User: The target is the gamma-glutamylcyclotransferase AIG2-like domain-containing protein from Micromonosporaceae.

Target sequence: MPMLFSYGTLRDPAVQQATFGRLLTGQGDHLPGYAVTMLEITDPDVLAVSGQTHHPILVETGDEADSVPGAVFELTDDELVAADGYEVDDYYRVLVSLASGIRAWVYVAATP

Starting nanobody, numbered straight along the chain: EVQLVESGGGLVQAGGSLRLSCVASGITIEYRRTAWYRQPPGNERDWVATIVGYLEVYADSVKGRFTVSRDNAKNTLYLQMNSLEPEDTATYYCWDYRSRIWGQGTLVTVSS

The predicted pose of the binder on its target:
């Protein structure tokens, strides 16, 4: 059974109902060695469309003092595919170890 | 329909404090990635701060002086601005990364 760590929108019960057809039972956890940082957008075409100059990404820092709080959920394989469809095309997932020792997927930003 | 409405701007003397509000509708602010930007007179829009889940990221120029937060019951994003400097004079905007919606802005003027 795949585990998914979410620090963002997939924790929303309305999103869970729309994406999975059910509410998920979650447990609080932390992702050590990661931080949310800002990627500066330099592509003039992207800047012209939105005016957004910075985009938040989850990055591995290698510093165990860094930690991202969130929740971990148990999914079916089909639900993990559905979660992939919910996250925008700019994100992919990697397998990580949570502070609890649980191995879980987390979405990270794709390289621009 | 997603709407973001900023308020709380005004005239303040250097060294003063001000709290901005961004009331959201059509989204649940608790689960959103959102940001504050500012546009100084005659200049481009600059990133100020971003909140993702329980994490906050700040531009170097405001770190230690500004704090972003949420009140989930009021569906409102806040920017607490302390130790204001004339260089903080700008129109302040809130931004929702997923809907790609800007608010209309609130003007902050810091006099020396």
């Amino acid at each position: 059974m795949p585990m998914l760590f979410s620090y963002g929108t997939l924790r929303d019960p309305a999103v869970q109902q729309a994406t999975f057809g059910r509410l998920l039972t979650g447990q609080g956890d932390h992702l050590p060695g990661y931080a949310v940082t800002m990627l500066e957008i330099t592509d003039p075409d992207v800047l012209a469309v939105s005016g957004q100059t910075h985009h938040p990404i989850l990055v591995e820092t290698g510093d165990e003092a860094d930690s991202v709080p969130g929740a971990v959920f148990e999914l079916t394989d089909d639900e993990l595919v559905a979660a992939d469809g919910y996250e925008v095309d700019d994100y992919y997932r990697v397998l990580v170890s949570l502070a609890s020792g649980i191995r879980a997927w987390v979405y990270v930003a794709a390289t621009p | 329909e997603v709407q973001l409405v900023e308020s709380g701007g005004g005239l303040v003397q250097a060294g003063g404090s001000l709290r901005l509000s961004c009331v959201a509708s059509g989204i649940t602010i608790e689960y959103r990635r959102t940001a504050w930007y500012r546009q100084p007179p005659g200049n481009e829009r600059d990133w100020v701060a971003t909140i993702v889940g329980y994490l906050e990221v700040y531009a170097d120029s405001v770190k230690g002086r500004f704090t972003v937060s949420r009140d989930n019951a009021k569906n409102t994003l806040y920017l607490q601005m302390n130790s204001l400097e004339p260089e903080d004079t700008a129109t302040y905007y809130c931004w929702d990364y997923r809907s790609r919606i800007w608010g209309q802005g609130t003007l902050v003027t810091v006099s020396s």

Structures and outcomes here are a prediction model's view of the interface, not laboratory measurements.

Would the Tyr31→Ala/Tyr97→Thr variant, changed in CDR1 and CDR3, bind the target weaker than the starting design, or stronger?

Model: Much weaker, by prediction, so the start remains the incumbent. There, binder Tyr31 lies against target Arg11, Asp12 and Pro13, and its backbone hydrogen-bonds to Thr9. Binder Tyr97 covers target Gln52 and Pro56 and hydrogen-bonds to the backbone of His54. Neither replacement gets a reliable placement. Losing two large aromatic side chains probably matters, but the pair can't be split here.

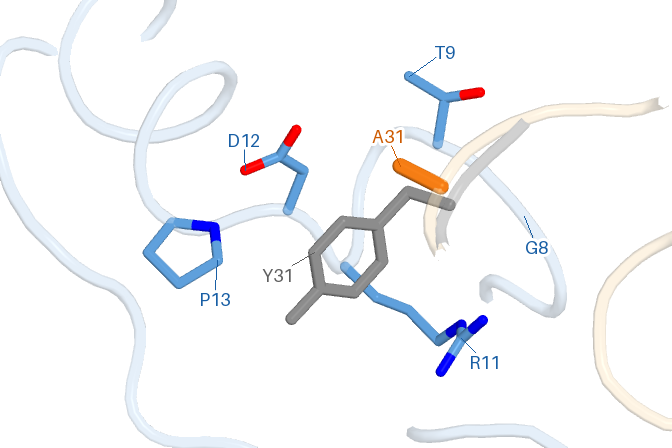
Tyr31→Ala laid onto the earlier design's pose, with the old side chain gray, the new one orange, and target Gly8, Thr9, Arg11, Asp12 and Pro13 blue. These views use one predicted model apiece and draw its polar contacts as dashes; some don't hold up in repeat predictions, and the text doesn't count them.

User: If we swap in Gly53→Arg/Tyr97→Arg, in CDR2 and CDR3, does the binder hold onto the target any differently?

Model: Not really; the predicted strength is about the same, and the incumbent stays. The pose, however, is different. Gly53 had only grazed target Tyr7 and Arg11; Arg53 hydrogen-bonds to the backbone of Thr19 and rests on Ala82. Arg97 gives up Tyr97's contacts for salt bridges with target Asp43 and Asp89, also touching Val88. Opposite charges plausibly make up for the lost aromatic contact, but at a different site.

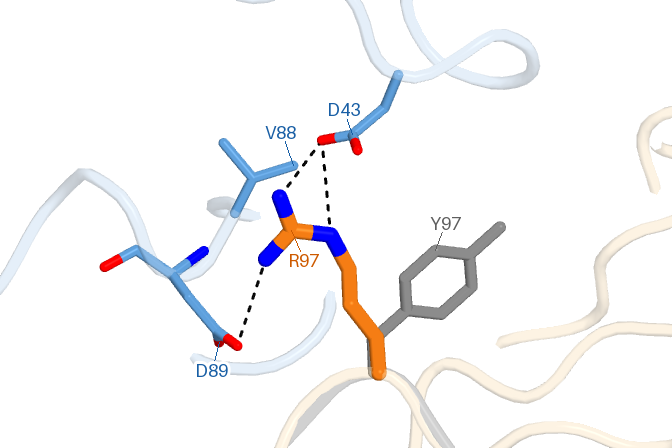
Tyr97→Arg in its new pose, with the old binder laid onto it and target Asp43, Val88 and Asp89 shown.

User: What's the likely effect of Tyr97→Thr alone?

Model: Likely a loss in binding, a plain one, so the incumbent stays. Tyr97 had reached target Gln52, Pro56 and the His54 backbone, while the model can't place Thr97 with confidence. Threonine is polar but small and not aromatic, so it probably can't cover the same surface. This single substitution shows that position 97 matters by itself.

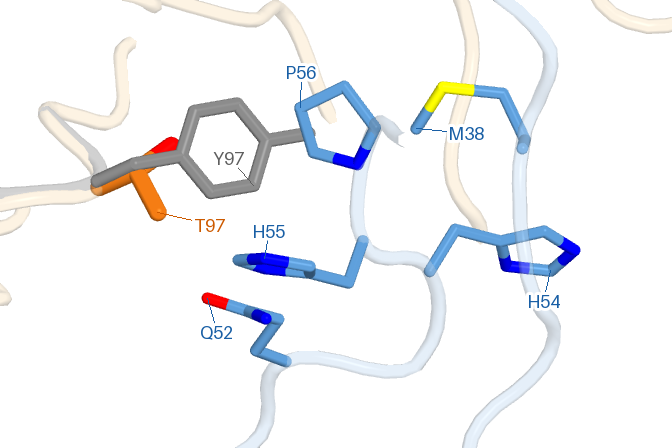
Tyr97→Thr laid onto the earlier design's pose, near target Met38, Gln52, His54, His55 and Pro56.

User: Can you tell me whether Tyr97→Pro/Arg100→Lys, both in CDR3, improves or worsens binding to the target?

Model: It worsens it, by a large predicted margin, and the incumbent is kept. Proline would replace the Tyr97 ring that meets Gln52 and Pro56, and it has no hydroxyl to bond with the His54 backbone. Arg100 only brushes target Ser50, and lysine keeps its positive charge. With no dependable pose for the variant, the loss can't be assigned to either substitution.

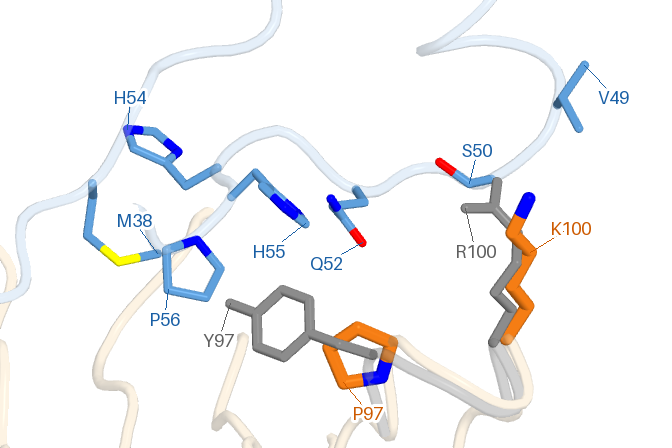
Tyr97→Pro/Arg100→Lys laid onto the earlier design's pose, with target Met38, Val49, Ser50, Gln52, His54, His55 and Pro56.

User: Would Arg33→Ala/Tyr54→Leu, in CDR1 and CDR2, hurt how this binder sticks to the target?

Model: No, it should help; the predicted gain is clear, and both substitutions carry forward in a new incumbent. Arg33 had packed against and hydrogen-bonded to target Tyr91, whereas Ala33 makes no lasting contact. Leu54 still rests on Pro69, as Tyr54 did, a nonpolar match. Elsewhere, Val52 loses Pro56, Trp95 its hydrogen bond to Gln52, and Tyr97 its bond to the His54 backbone. The contacts therefore don't explain the gain.

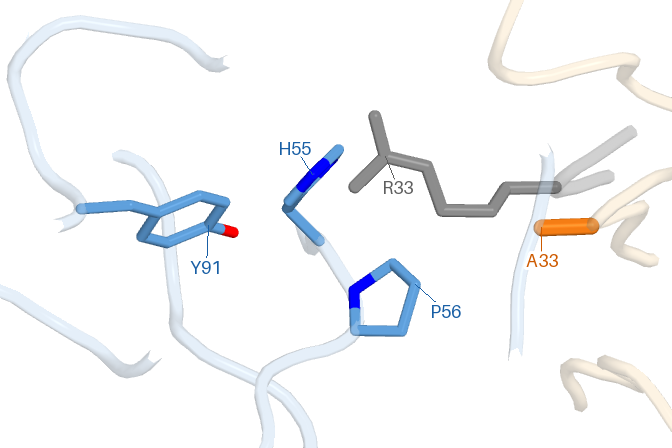
Arg33→Ala, with target His55, Pro56 and Tyr91.

User: Would the Tyr97→Asn variant of this new incumbent bind the target weaker, or stronger?

Model: Much weaker, the model predicts, so the incumbent stands. Its Tyr97 now packs against target Gln52, His55 and Pro56. Asn97 has no trustworthy placement. Asparagine is polar, but it is smaller and lacks a ring, which probably leaves this patch poorly covered.

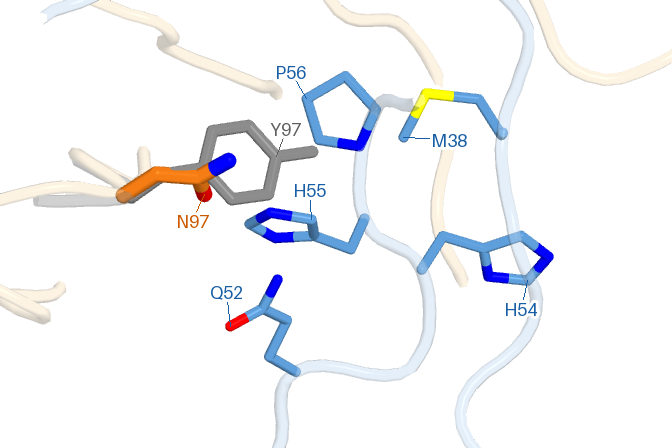
Tyr97→Asn laid onto the earlier design's pose, with target Met38, Gln52, His54, His55 and Pro56.

User: If we swap in Leu55→Asn/Tyr97→Leu, in CDR2 and CDR3, does the binder hold on any differently?

Model: Yes, it is expected to lose some hold, and the incumbent remains. Leu55 had sat among target Val36, Val68 and Pro69; Asn55 keeps only Val36. Leu97 keeps His55 but gives up Gln52 and Pro56. A polar side chain suits that nonpolar pocket poorly, and leucine lacks tyrosine's ring, so either change could contribute.

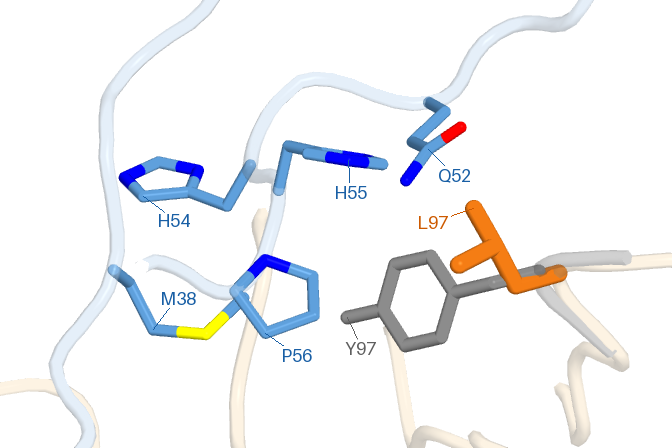
Tyr97→Leu, with target Met38, Gln52, His54, His55 and Pro56.

User: What's the likely effect of Arg100→Val in CDR3?

Model: Likely a large loss in binding, so the incumbent stays. That is more than the contacts would suggest: Arg100 merely skims target Val46 and Ser50. Val100 isn't placed with confidence. The substitution removes a long, positively charged side chain, but the contacts don't show why that costs so much.

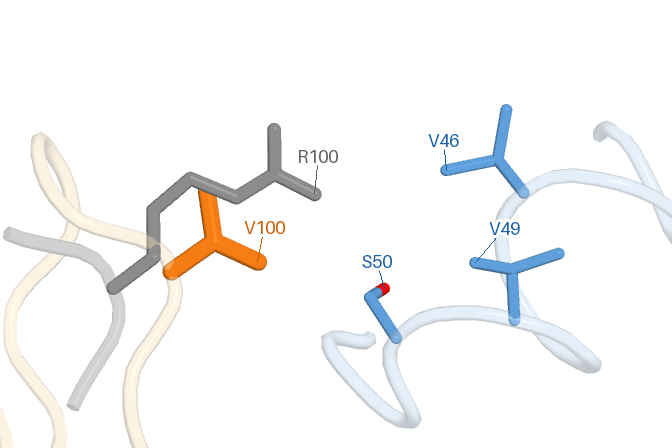
Arg100→Val, with target Val46, Val49 and Ser50.

User: Can you tell me whether Arg32→Ser, in CDR1, improves or worsens binding?

Model: It improves it, by a clear predicted margin, and Ser32 is carried forward. Both the old arginine and the new serine only graze target Thr9. Serine is smaller and uncharged, which may fit better beside this small polar residue, though the contacts themselves hardly change and don't account for the gain.

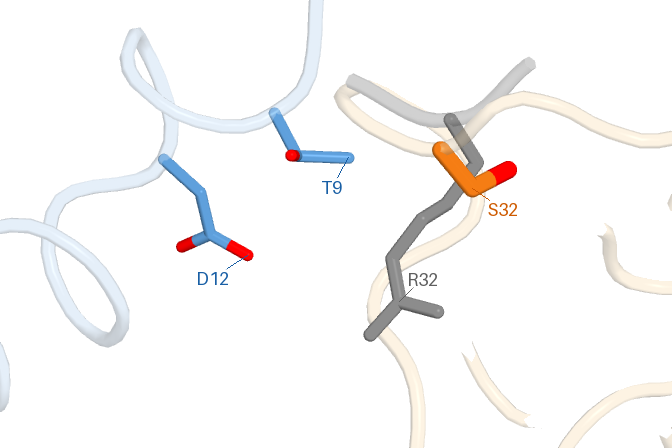
Arg32→Ser, with target Thr9 and Asp12.

User: Would Ala33→Phe/Val57→Ile, in CDR1 and CDR2, hurt how this binder sticks to the target?

Model: No, it should help; binding is predicted to be better, and both substitutions join the incumbent. Ala33 had barely met target Thr9, while Phe33 packs against Tyr7 and Gly8. Ile57 keeps Val57's contacts with Val36 and Met38. Thr28 also gains a hydrogen bond to Asp12, and Arg98 a salt bridge with Glu87. Added nonpolar surface is a likely contributor, but the two substitutions aren't separated.

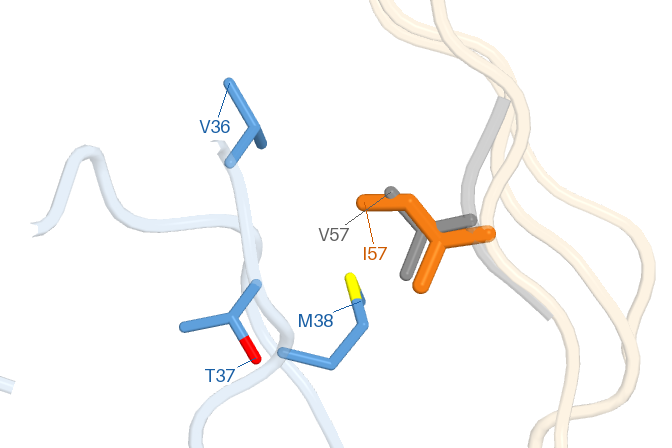
Val57→Ile, with target Val36, Thr37 and Met38.

User: Would the Phe33→Arg/Leu54→Tyr variant bind weaker than the incumbent, or stronger?

Model: Much weaker, according to the prediction, and the incumbent is unchanged. This restores the starting residues at both positions. Phe33 had covered target Tyr7 and Gly8, and Leu54 had rested on Pro69; neither replacement is placed reliably. Swapping nonpolar phenylalanine for charged arginine may be costly, but the pair doesn't reveal each share.

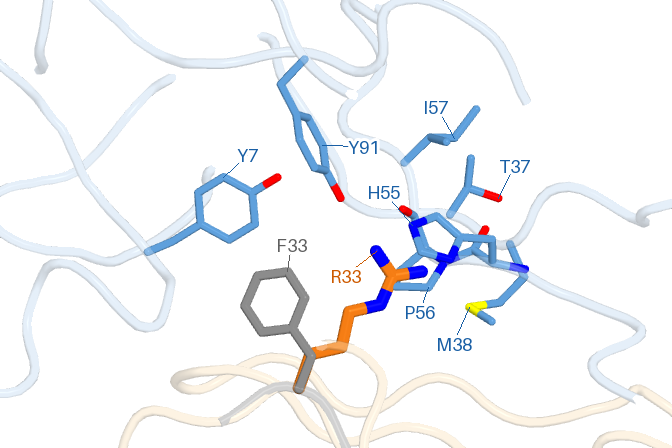
Phe33→Arg laid onto the earlier design's pose, with target Tyr7, Thr37, Met38, His55, Pro56, Ile57 and Tyr91.

User: If we swap in Tyr31→Asp/Phe33→Tyr, both in CDR1, does the binder hold onto the target any differently?

Model: Yes, it is predicted to lose a great deal of hold, so the incumbent stays. Asp31 forms a salt bridge with target Arg11 and still touches Asp12, but Pro13 is lost. Tyr33 leaves Tyr7 and Gly8 for Thr9 and Pro56, and hydrogen-bonds to Gln52. Arg98 gains a salt bridge with Asp12, while Thr28 loses its bond there, Val52 loses Pro56 and Tyr97 loses His55. The new polar contacts apparently don't repay the disruption; which substitution causes it is unclear.

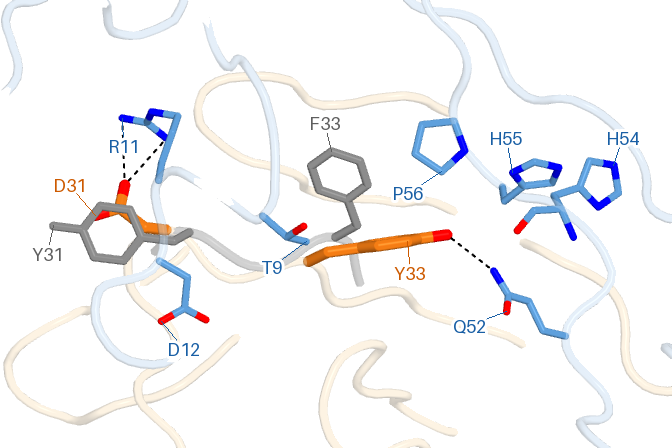
Tyr31→Asp/Phe33→Tyr, with target Thr9, Arg11, Asp12, Gln52, His54, His55 and Pro56.

User: What's the likely effect of Tyr97→His?

Model: Likely a large loss in binding; the incumbent is kept. Tyr97 had packed firmly on target Gln52, His55 and Pro56, but His97 only grazes the first two. Thr28 also loses Asp12, Val52 loses Pro56, and Arg98 loses its hydrogen bond to the Tyr86 backbone. Histidine is aromatic yet smaller, so it probably covers too little here.

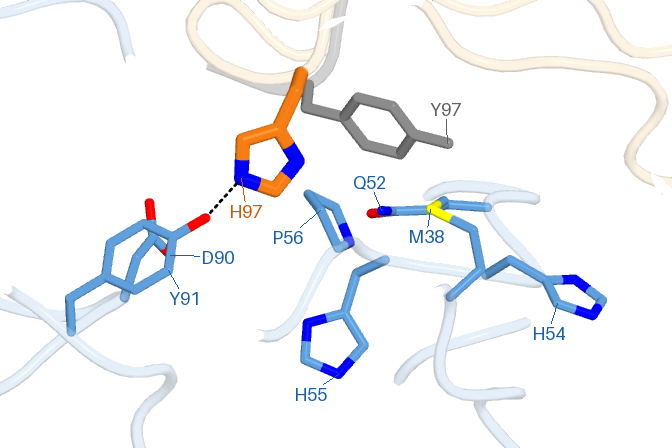
Tyr97→His, with target Met38, Gln52, His54, His55, Pro56, Asp90 and Tyr91.

User: Can you tell me whether Tyr31→Lys improves or worsens binding to the target?

Model: It worsens it, and the predicted drop is large, so the incumbent stays. Tyr31 had lain across target Arg11, Asp12 and Pro13, but the model gives no dependable position for Lys31. Lysine could attract Asp12, yet it would also face the like charge of Arg11 and offers no ring for Pro13.

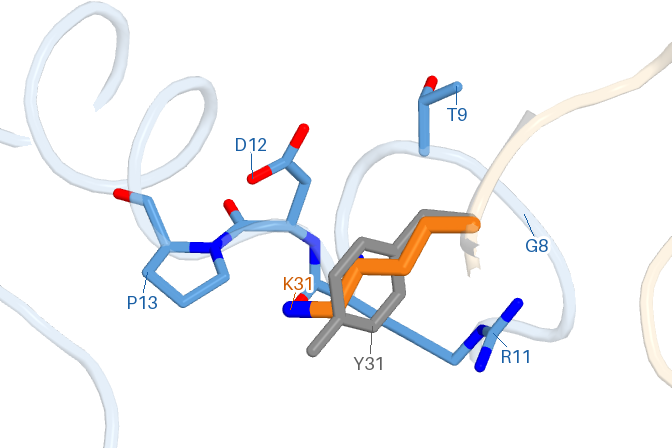
Tyr31→Lys laid onto the earlier design's pose, with target Gly8, Thr9, Arg11, Asp12 and Pro13.

User: Would Tyr97→Phe hurt how this binder sticks to the target?

Model: Yes, it's predicted to hurt, plainly though not drastically, and the incumbent remains. Phe97 still packs on target Gln52, His55 and Pro56, and even adds Met38. What disappears is the hydroxyl, but the incumbent's Tyr97 shows no hydrogen bond in this pose. The listed contacts therefore leave the loss unexplained.

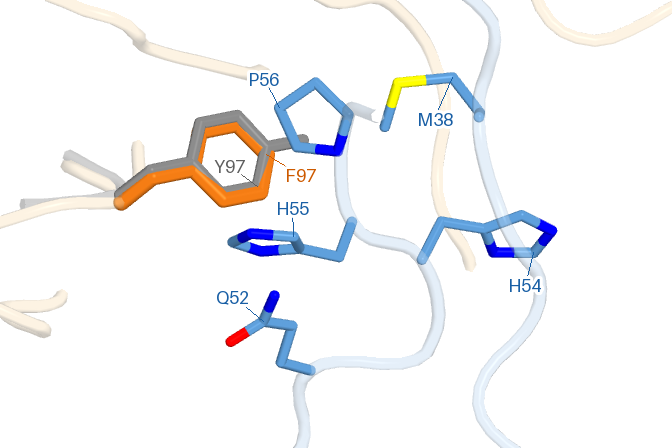
Tyr97→Phe, with target Met38, Gln52, His54, His55 and Pro56.

User: Would the Ser32→Leu variant bind weaker than the incumbent, or stronger?

Model: Much weaker, by prediction, so Ser32 stays. Leu32 grazes target Thr9 just as serine did. Around it, Phe33 gains Pro56 and Tyr97 a hydrogen bond to the His54 backbone, but Thr28 loses Asp12 and Arg98 loses the Tyr86 backbone. A bulkier, nonpolar side chain may suit this spot poorly, though such mixed contacts don't settle it.

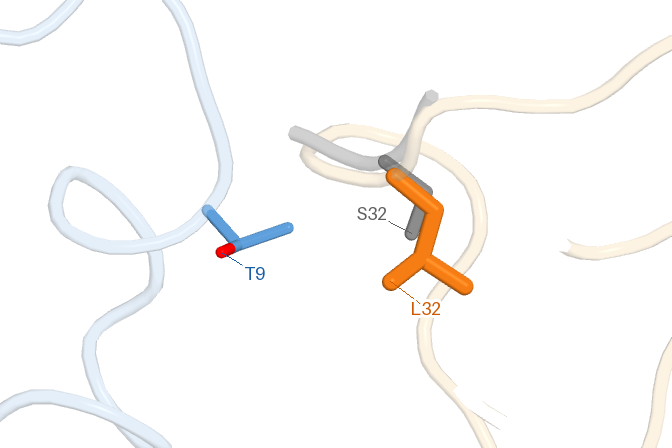
Ser32→Leu, with target Thr9.

User: If we swap in Tyr97→Phe/Arg100→Gln, does the binder hold on any differently?

Model: Yes, it is predicted to lose much of its hold, and the incumbent stays. Phe97 moves off target Gln52, His55 and Pro56 and onto Tyr91. Arg100 had no steady contact, and Gln100 only brushes Gln52. Phe33 trades Tyr7 and Gly8 for Pro56, and Thr28 loses Asp12. Removing arginine's charge may add to the harm of Phe97, but the contacts don't prove it.

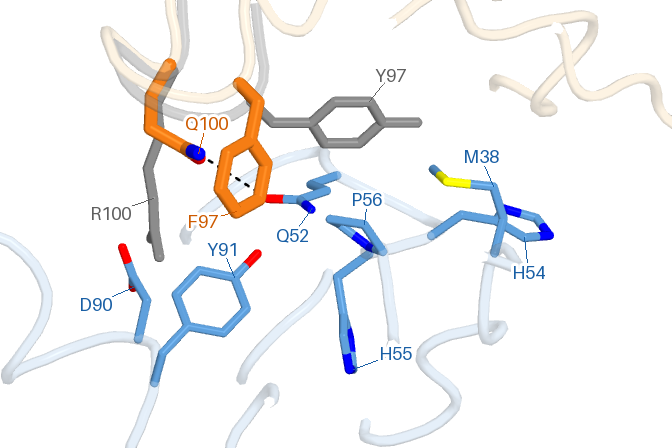
Tyr97→Phe/Arg100→Gln, with target Met38, Gln52, His54, His55, Pro56, Asp90 and Tyr91.

User: What's the likely effect of Tyr31→Phe/Phe33→Met in CDR1?

Model: Likely no real change in binding, so the incumbent is kept. Phe31 retains Tyr31's contacts with target Arg11, Asp12 and Pro13. Met33 leaves Tyr7 and Gly8 for Thr9. Trp95 gains a hydrogen bond to Gln52, while Thr28 loses the one to Asp12. Both new side chains are sizeable and nonpolar, which probably helps preserve the balance.

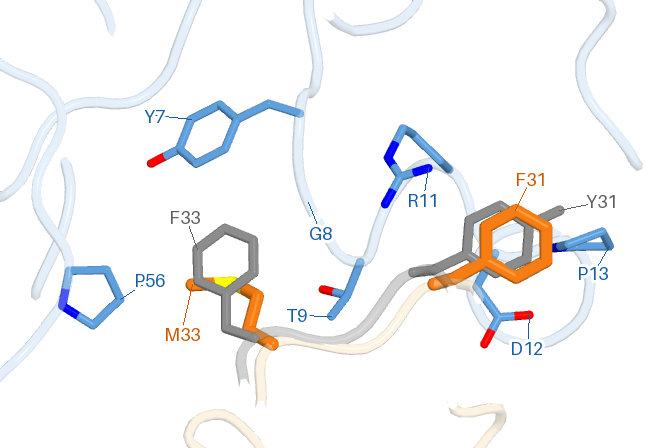
Tyr31→Phe/Phe33→Met, with target Tyr7, Gly8, Thr9, Arg11, Asp12, Pro13 and Pro56.

User: Can you tell me whether Tyr31→Arg improves or worsens binding?

Model: It worsens it, again by a large predicted margin, and the incumbent stands. Tyr31's packing against target Arg11, Asp12 and Pro13 is replaced by an arginine the model can't place with confidence. Like charge near target Arg11, together with the missing ring, is a reasonable explanation.

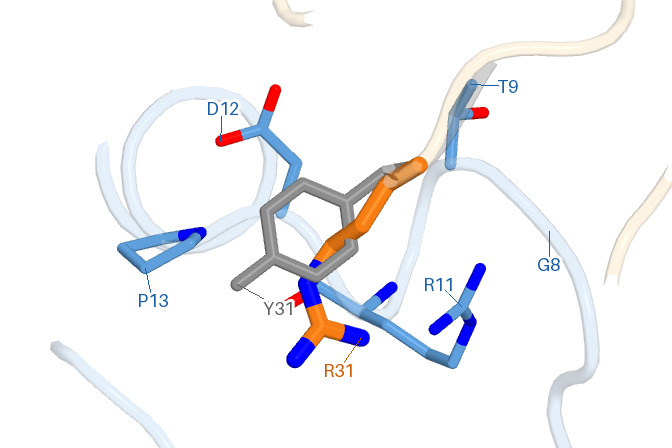
Tyr31→Arg laid onto the earlier design's pose, with target Gly8, Thr9, Arg11, Asp12 and Pro13.

User: Which design is left standing, and what does this target want from a binder?

Model: The best design carries Arg32→Ser, Arg33→Phe, Tyr54→Leu and Val57→Ile, and is predicted to bind far better than the start, through an interface modelled with moderate confidence.

Final sequence: EVQLVESGGGLVQAGGSLRLSCVASGITIEYSFTAWYRQPPGNERDWVATIVGLLEIYADSVKGRFTVSRDNAKNTLYLQMNSLEPEDTATYYCWDYRSRIWGQGTLVTVSS

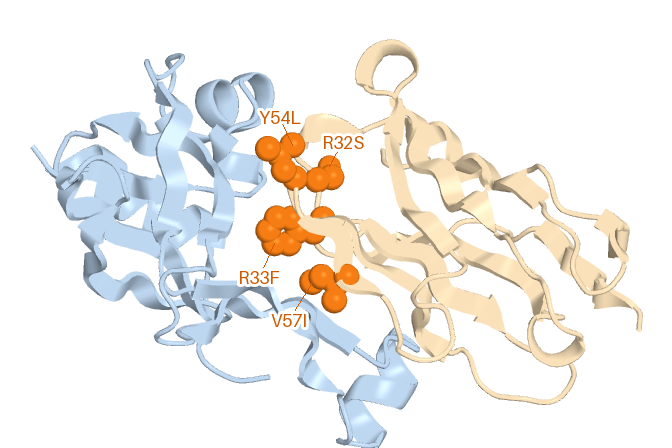
The whole final complex, with the target pale blue, the binder pale orange, and the side chains that differ from the start as orange spheres.

The predictions favor a large aromatic residue at binder position 31, against target Arg11, Asp12 and Pro13. Tyrosine serves, and phenylalanine appears tolerated; lysine and arginine each fail alone, while alanine and aspartate fail only in pairs.

Position 97 favors tyrosine over target Gln52, His55 and Pro56. Threonine, asparagine, histidine and even phenylalanine each lose ground alone. Arginine breaks even, but only alongside Arg53 and in another pose.

At position 33, phenylalanine does well and methionine seems acceptable, both in paired designs; arginine looks best avoided, and tyrosine is doubtful. In CDR2, keep nonpolar side chains facing the target's nonpolar patch: Leu54 on Pro69, Leu55 among Val36, Val68 and Pro69, and Ile57 on Val36 and Met38. Their separate contributions remain untested.

Finally, light contact doesn't mean freedom to change. Position 32 favors small, polar serine over arginine or leucine, and Arg100 is best left alone, since valine there is costly for reasons the contacts don't reveal.